Improving a minibinder against a YdaS/YdaT antitoxin

The target is a YdaS/YdaT antitoxin from Pseudomonadota, possibly a single domain of it: MNLNQYLNEIENSNRFAKRIGVPLPSVSHWRHNKRQVPLAKALLIESATNGLVTRKELRPDDWQTWWPELAKKEQTDSEKAA

The starting binder is a 91-residue minibinder: SLEAEKAAGKAQAKALLSERYKLGLSPEDDAESKRLISKFIDTFDKVEDAIKKGKVPSPADFKRLAKLLKQMRKARRELDAQRAQNGQQHQ

Every structure here is modeled, and every effect on binding is predicted rather than measured.

The site centers on a helical stretch of the target that presents Leu39, Ala40, Leu43 and Leu44, with Pro38, Trp66 and Trp67 nearby. Its Lys41, Arg55 and Arg59 add positive charge. The binder meets this surface with its first two helices and the loop between them. All mutations are in the binder, and each variant is built from and compared with the best design so far.

Variant 1. Bearing Glu28Lys, the binder is predicted to bind with about the same strength. Its loop residue Glu28 forms a salt bridge with target Arg19, whereas lysine puts a like charge nearby. That this reversal is tolerated suggests the bridge contributes little. The starting design stays.

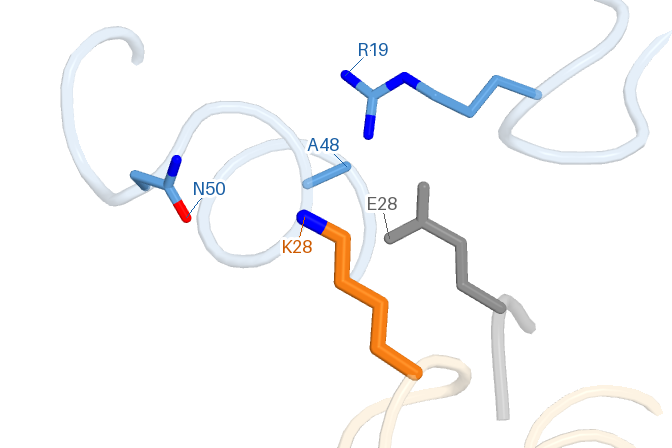
Glu28Lys near target Arg19, with the old side chain in gray, the new one in orange and target residues in blue. Here and below, any dashes link polar atoms that lie close in one sampled model; the text goes by what most predictions agree on, which may be fewer bonds.

Variant 2. The predicted affinity of the Glu28Asp, Ile41Glu, Asp45Gly, Glu48Met variant sinks far below that of the starting design. No reliable bound structure emerges. The mutations put a charge where binder Ile41 lies against target Ala40, Lys41 and Leu44, and remove the acids that pair with target Lys41 and Arg59. Any of these could be responsible.

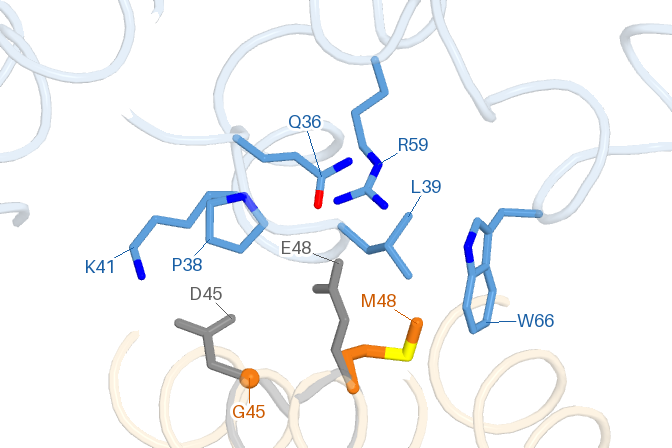
Glu48Met and Asp45Gly, overlaid on the earlier design's pose, near target Pro38, Leu39, Lys41 and Arg59.

Variant 3. With Asp45Tyr alone, predicted binding deteriorates sharply. In the binder's second helix, Asp45 rests on target Pro38 and forms a salt bridge with target Lys41. Tyrosine keeps the proline contact but loses the bridge, so this position seems to need the charge, a small side chain, or both.

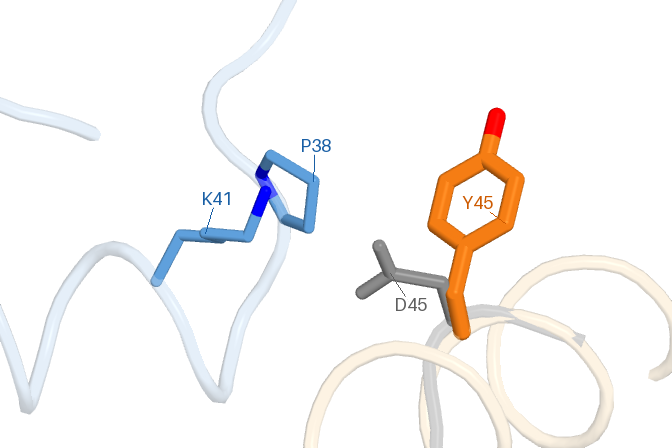
Asp45Tyr beside target Pro38 and Lys41.

Variant 4. If Tyr21Asp is made, binding is expected to be better. Tyr21, in the binder's first helix, lies against target Leu43 and Arg55. Aspartate still reaches Leu43 and now forms a salt bridge with Arg55, while binder Lys14 gains contact with target Thr65. An acid apparently suits the arginine better than an aromatic ring does. This becomes the best design so far.

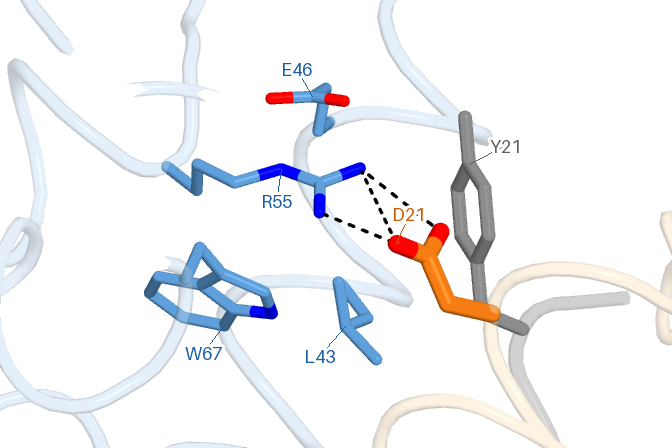
Tyr21Asp among target Leu43, Glu46, Arg55 and Trp67.

Variant 5. Introduced into this new design, Phe44Thr greatly loosens predicted binding. The binder's Phe44 covers target Leu39 and Ala40 from the second helix, but threonine only grazes Ala40. The first helix's contacts change too: Lys14 leaves target Thr65 for the Trp66 backbone and Glu69, and Leu17 loses target Trp67. The large ring probably helps seat the whole binder.

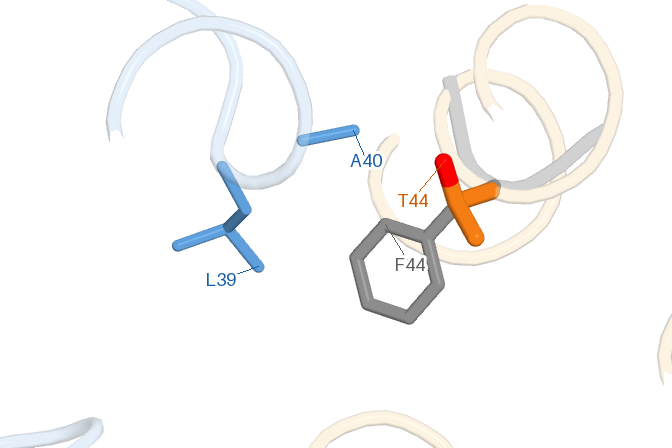
Phe44Thr facing target Leu39 and Ala40.

Variant 6. Carrying Leu17Lys, Glu28Ala, Phe44Asn and Glu48Ser, the binder is predicted to bind far less strongly. The model cannot place it with confidence. Binder Leu17 normally nestles against target Leu39, Leu43 and Trp67, so making both it and Phe44 polar plausibly leaves that hydrophobic surface poorly matched. The salt bridges at positions 28 and 48 are also given up, which prevents assigning a single cause.

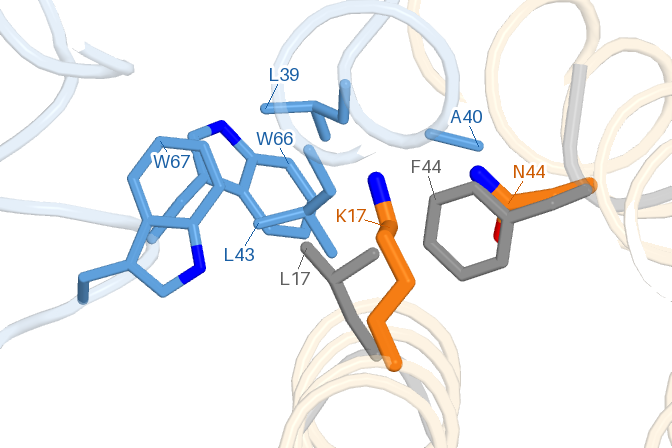
Leu17Lys and Phe44Asn, overlaid on the earlier design's pose, around target Leu39, Ala40, Leu43 and Trp67.

Variant 7. The Ala13Lys variant's computed affinity falls far below that of the best design so far. Ala13, in the binder's first helix, sits against target Trp66. The variant yields no trustworthy complex to inspect, but a likely explanation is that a long, charged side chain cannot fit where a methyl group meets the indole ring.

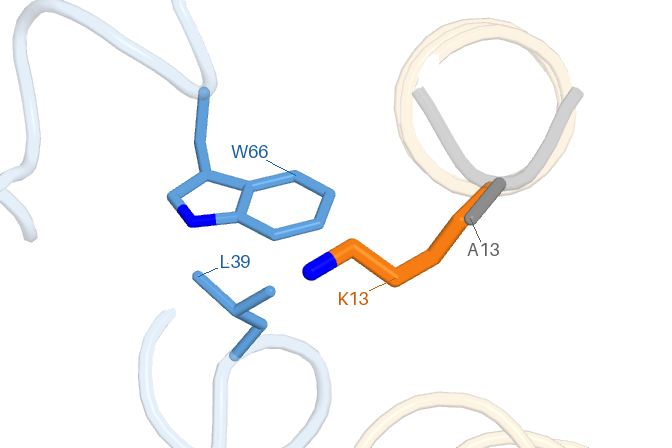
Ala13Lys, overlaid on the earlier design's pose, beside target Leu39 and Trp66.

Variant 8. After Lys14Glu, Leu17Ile, Asp45Glu and Glu48Phe, modeled binding is much weaker. The binding mode becomes uncertain. In the parent, binder Lys14 hydrogen-bonds to the backbone of target Thr65, and binder Glu48 to that of target Leu39. Neither replacement side chain can make the same bond. The other two mutations are conservative, but their effects cannot be separated out.

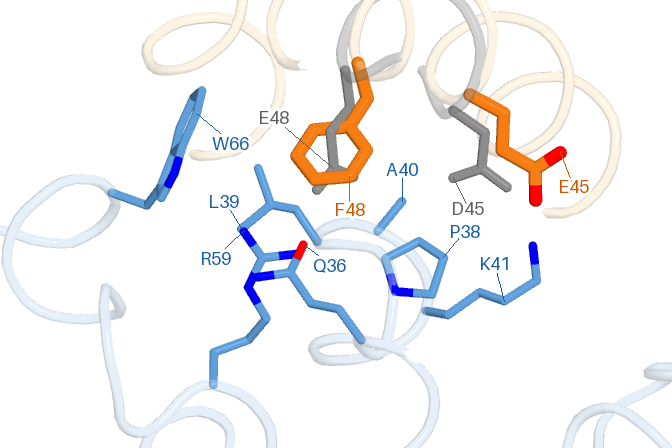
Glu48Phe and Asp45Glu, overlaid on the earlier design's pose, near target Pro38, Leu39, Lys41 and Arg59.

Variant 9. With Lys10Ser, Asp21Arg, Asp45Tyr and Lys52Gln, binding is likely to be far poorer. No convincing complex is found. Asp45Tyr is already costly alone, and Asp21Arg would set a positive charge against target Arg55. Serine also shortens a side chain that lies on target Trp66, while binder Lys52 has only a faint contact with target Gln36 to lose.

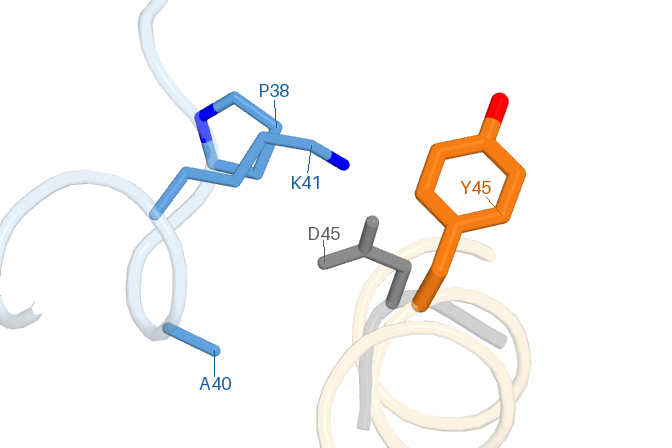
Asp45Tyr, overlaid on the earlier design's pose, near target Pro38, Ala40 and Lys41.

Variant 10. Together, Leu17Lys, Glu28Leu, Glu48Gln and Ile51Arg greatly weaken predicted binding. The binder's placement is unresolved. Lysine again replaces a leucine in the hydrophobic center, and glutamine keeps the shape of Glu48 without the charge that pairs with target Arg59. Both are plausible causes, though the new arginine, at a position that brushes target Trp66, may also contribute.

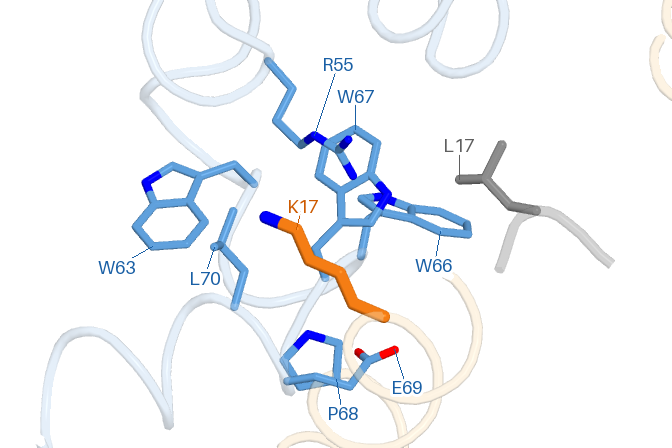
Leu17Lys, overlaid on the earlier design's pose, with target Arg55, Trp66 and Trp67.

Variant 11. Bearing Asp21Ala, Ser26Ile, Pro27Lys and Ala60Lys, the binder is expected to bind less strongly. Alanine keeps the contact with target Leu43 but loses the Arg55 salt bridge, and binder Asp45 slips off target Pro38. In the binder's loop, Ile26 skims target Ser47, while Lys27 retains the contact with target Leu44 and hydrogen-bonds to the backbone of target Ile20. Position 60, in the third helix, has no lasting contact either way. The lost bridge is a reasonable suspect, consistent with variant 4.

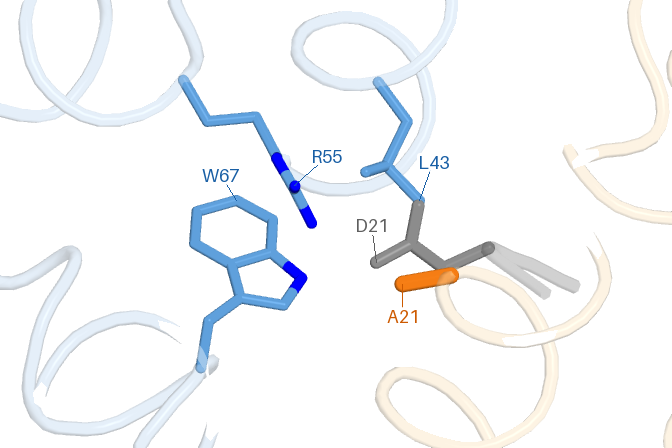
Asp21Ala among target Leu43, Arg55 and Trp67.

Variant 12. The predicted affinity of the Ala13Gly, Lys14Leu, Ile41Lys, Lys52Arg variant drops far below that of the best design so far. There is no dependable model of the complex. Glycine removes the methyl group touching target Trp66, and leucine cannot replace the hydrogen bond to target Thr65. A lysine at binder position 41 would also face the target's own Lys41. The loss may have several sources.

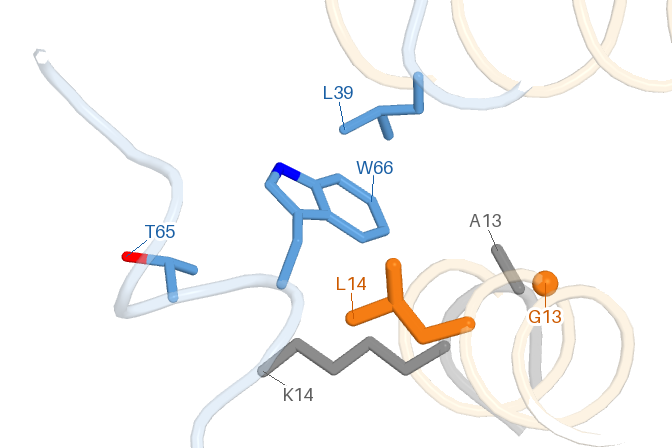
Lys14Leu and Ala13Gly, overlaid on the earlier design's pose, near target Leu39, Thr65 and Trp66.

Variant 13. Following Lys10Asp, Lys14Ile, Glu28Met and Glu48Leu, predicted binding deteriorates severely. How the binder would sit is unclear. The mutations replace both lysines lying along target Trp66 and remove the acid paired with target Arg59. The hydrophobic side chains at positions 14 and 48 presumably cannot make up for the polar bonds they displace.

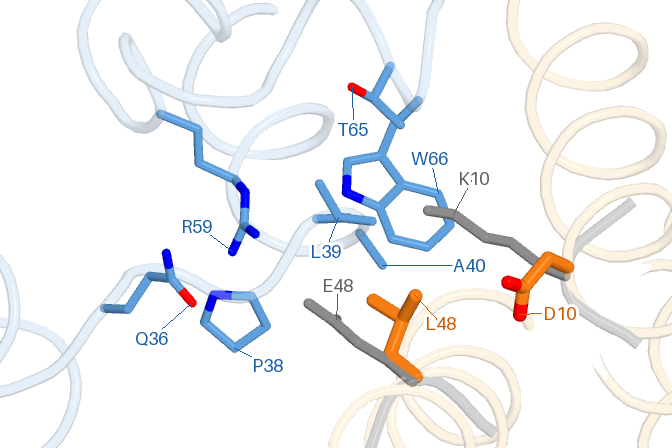
Glu48Leu and Lys10Asp with target Leu39, Arg59, Thr65 and Trp66.

Variant 14. If Arg20Phe, Ser26Leu, Glu28Thr and Ile37Val are made, binding is predicted to be better. Binder Arg20 and Ser26 have no stable contact with the target. Now Phe20 leans on target Leu43, while Leu26 covers target Leu43 and Leu44 and makes a backbone hydrogen bond with target Ser47. Thr28 gives up the bridge to target Arg19, binder Pro27 leaves target Leu44, and position 37 stays out of the interface. Wider hydrophobic coverage probably explains the gain, though no mutation is tested alone. All four are carried forward in the best design so far.

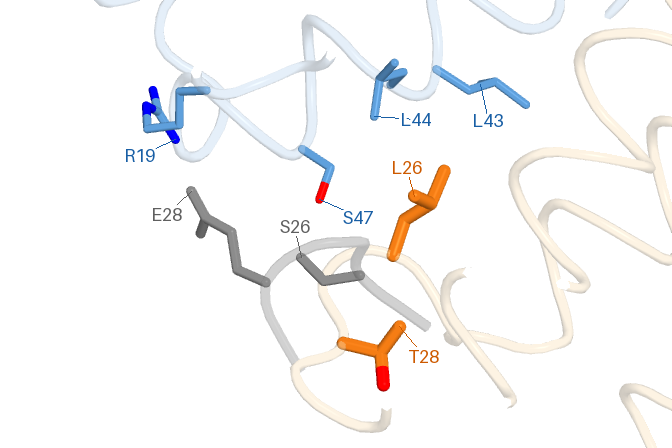
Ser26Leu and Glu28Thr with target Arg19, Leu43, Leu44 and Ser47.

Variant 15. Built into that design, Leu17Met, Asp21Ala, Leu26Glu and Glu48Leu loosen predicted binding drastically. The modeling settles on no clear arrangement. The acids paired with target Arg55 and Arg59 are both gone, and a new one appears where binder Leu26 covers the target's leucines. Charge and hydrophobicity thus seem misplaced, and the milder Leu17Met cannot be judged separately.

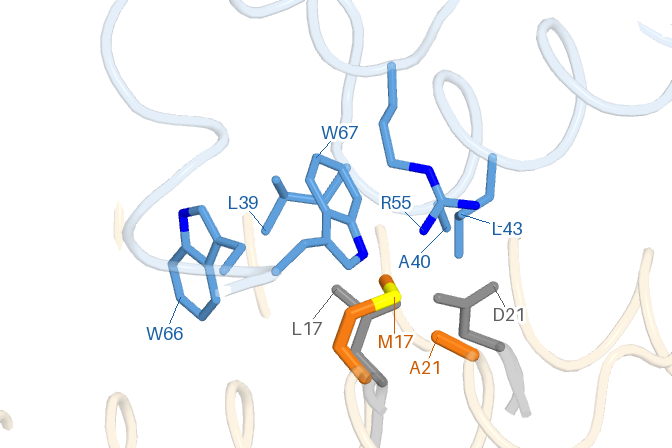
Leu17Met and Asp21Ala near target Leu39, Leu43, Arg55 and Trp67.

Variant 16. With Lys14Glu, Leu17Asp, Leu26Lys and Ile41Met, the binder is computed to bind much less strongly. It has no well-defined position on the target. Binder Leu17 and Leu26 both contact target Leu43, and burying charges in their place is probably expensive. Reversing the charge of Lys14, or reshaping the side chain at position 41, could add to the loss.

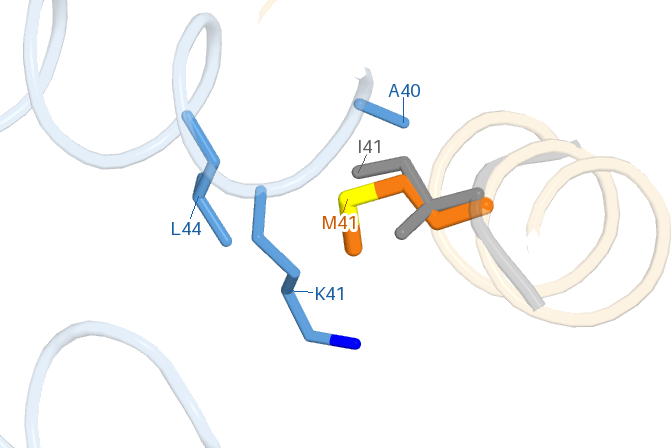
Ile41Met, overlaid on the earlier design's pose, facing target Ala40, Lys41 and Leu44.

Variant 17. The Glu48Phe variant's predicted affinity lies far below that of the best design so far. Binder Glu48 touches target Pro38 and Leu39, hydrogen-bonds to the Leu39 backbone and forms a salt bridge with target Arg59. Phenylalanine rests against target Leu39, Arg59 and Trp66 but makes neither polar bond. This single mutation suggests that the carboxylate matters more than extra packing, in keeping with every earlier replacement here.

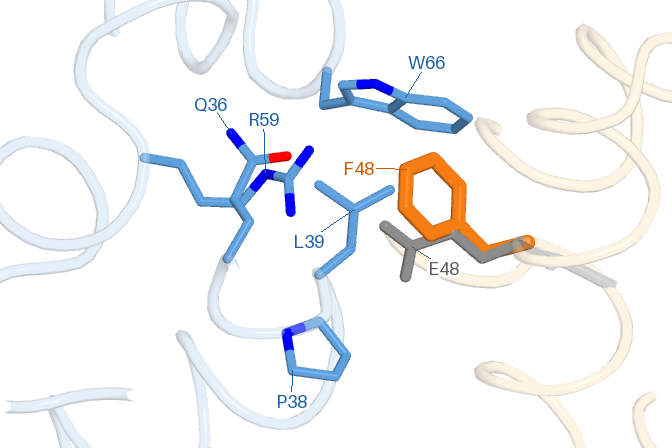
Glu48Phe among target Pro38, Leu39, Arg59 and Trp66.

Variant 18. After Glu19Arg, predicted binding remains comparable. Neither side chain at this position in the binder's first helix makes sustained contact with the target, which probably explains why reversing the charge matters so little. The mutation is not kept.

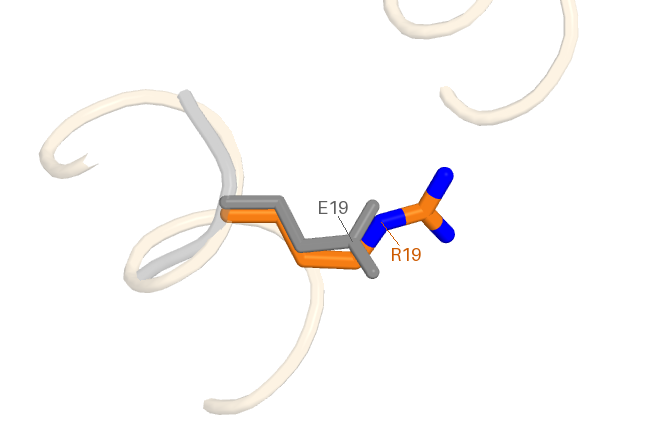
Glu19Arg, with no target residue close enough to be drawn.

The best design overall is variant 14, which carries Arg20Phe, Tyr21Asp, Ser26Leu, Glu28Thr and Ile37Val. Its interface is modeled with confidence, and it is predicted to bind far better than the starting design.

Its sequence is: SLEAEKAAGKAQAKALLSEFDKLGLLPTDDAESKRLVSKFIDTFDKVEDAIKKGKVPSPADFKRLAKLLKQMRKARRELDAQRAQNGQQHQ

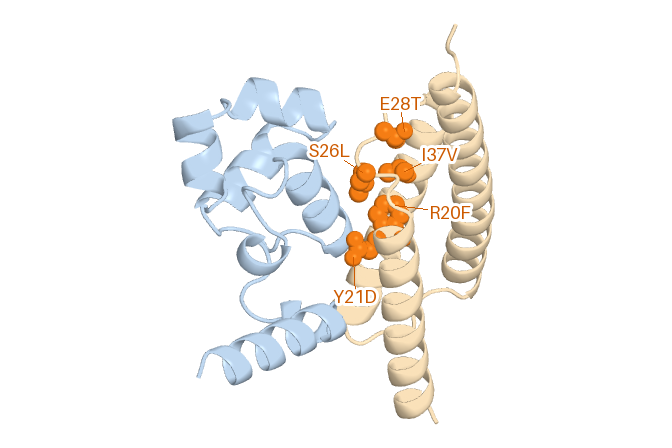
The final complex, with the target in pale blue, the binder in pale orange and side chains that differ from the start as orange spheres.

The predictions favor a binder that covers the target's Leu39, Ala40, Leu43 and Leu44 with hydrophobic side chains. Binder Leu17, Ile41 and Phe44 supply the center, with the clearest evidence for a large residue at position 44. Phe20 and Leu26 extend the coverage, although their benefit is seen only in combination with other mutations.

Around this center, the predictions favor acids facing the target's positive charges: binder Asp21 for Arg55, Asp45 for Lys41, and Glu48 for Arg59 and the Leu39 backbone. Beside target Trp66, they favor keeping the small Ala13 and, less certainly, Lys10 and Lys14, the latter bonded to the target's Thr65 backbone.

The changes to avoid, by these predictions, are charged or polar side chains in the hydrophobic center, a long side chain at position 13, and aromatic or other uncharged replacements for the three acids. The binder's positions 19 and 28 appear tolerant, so a salt bridge to target Arg19 seems optional.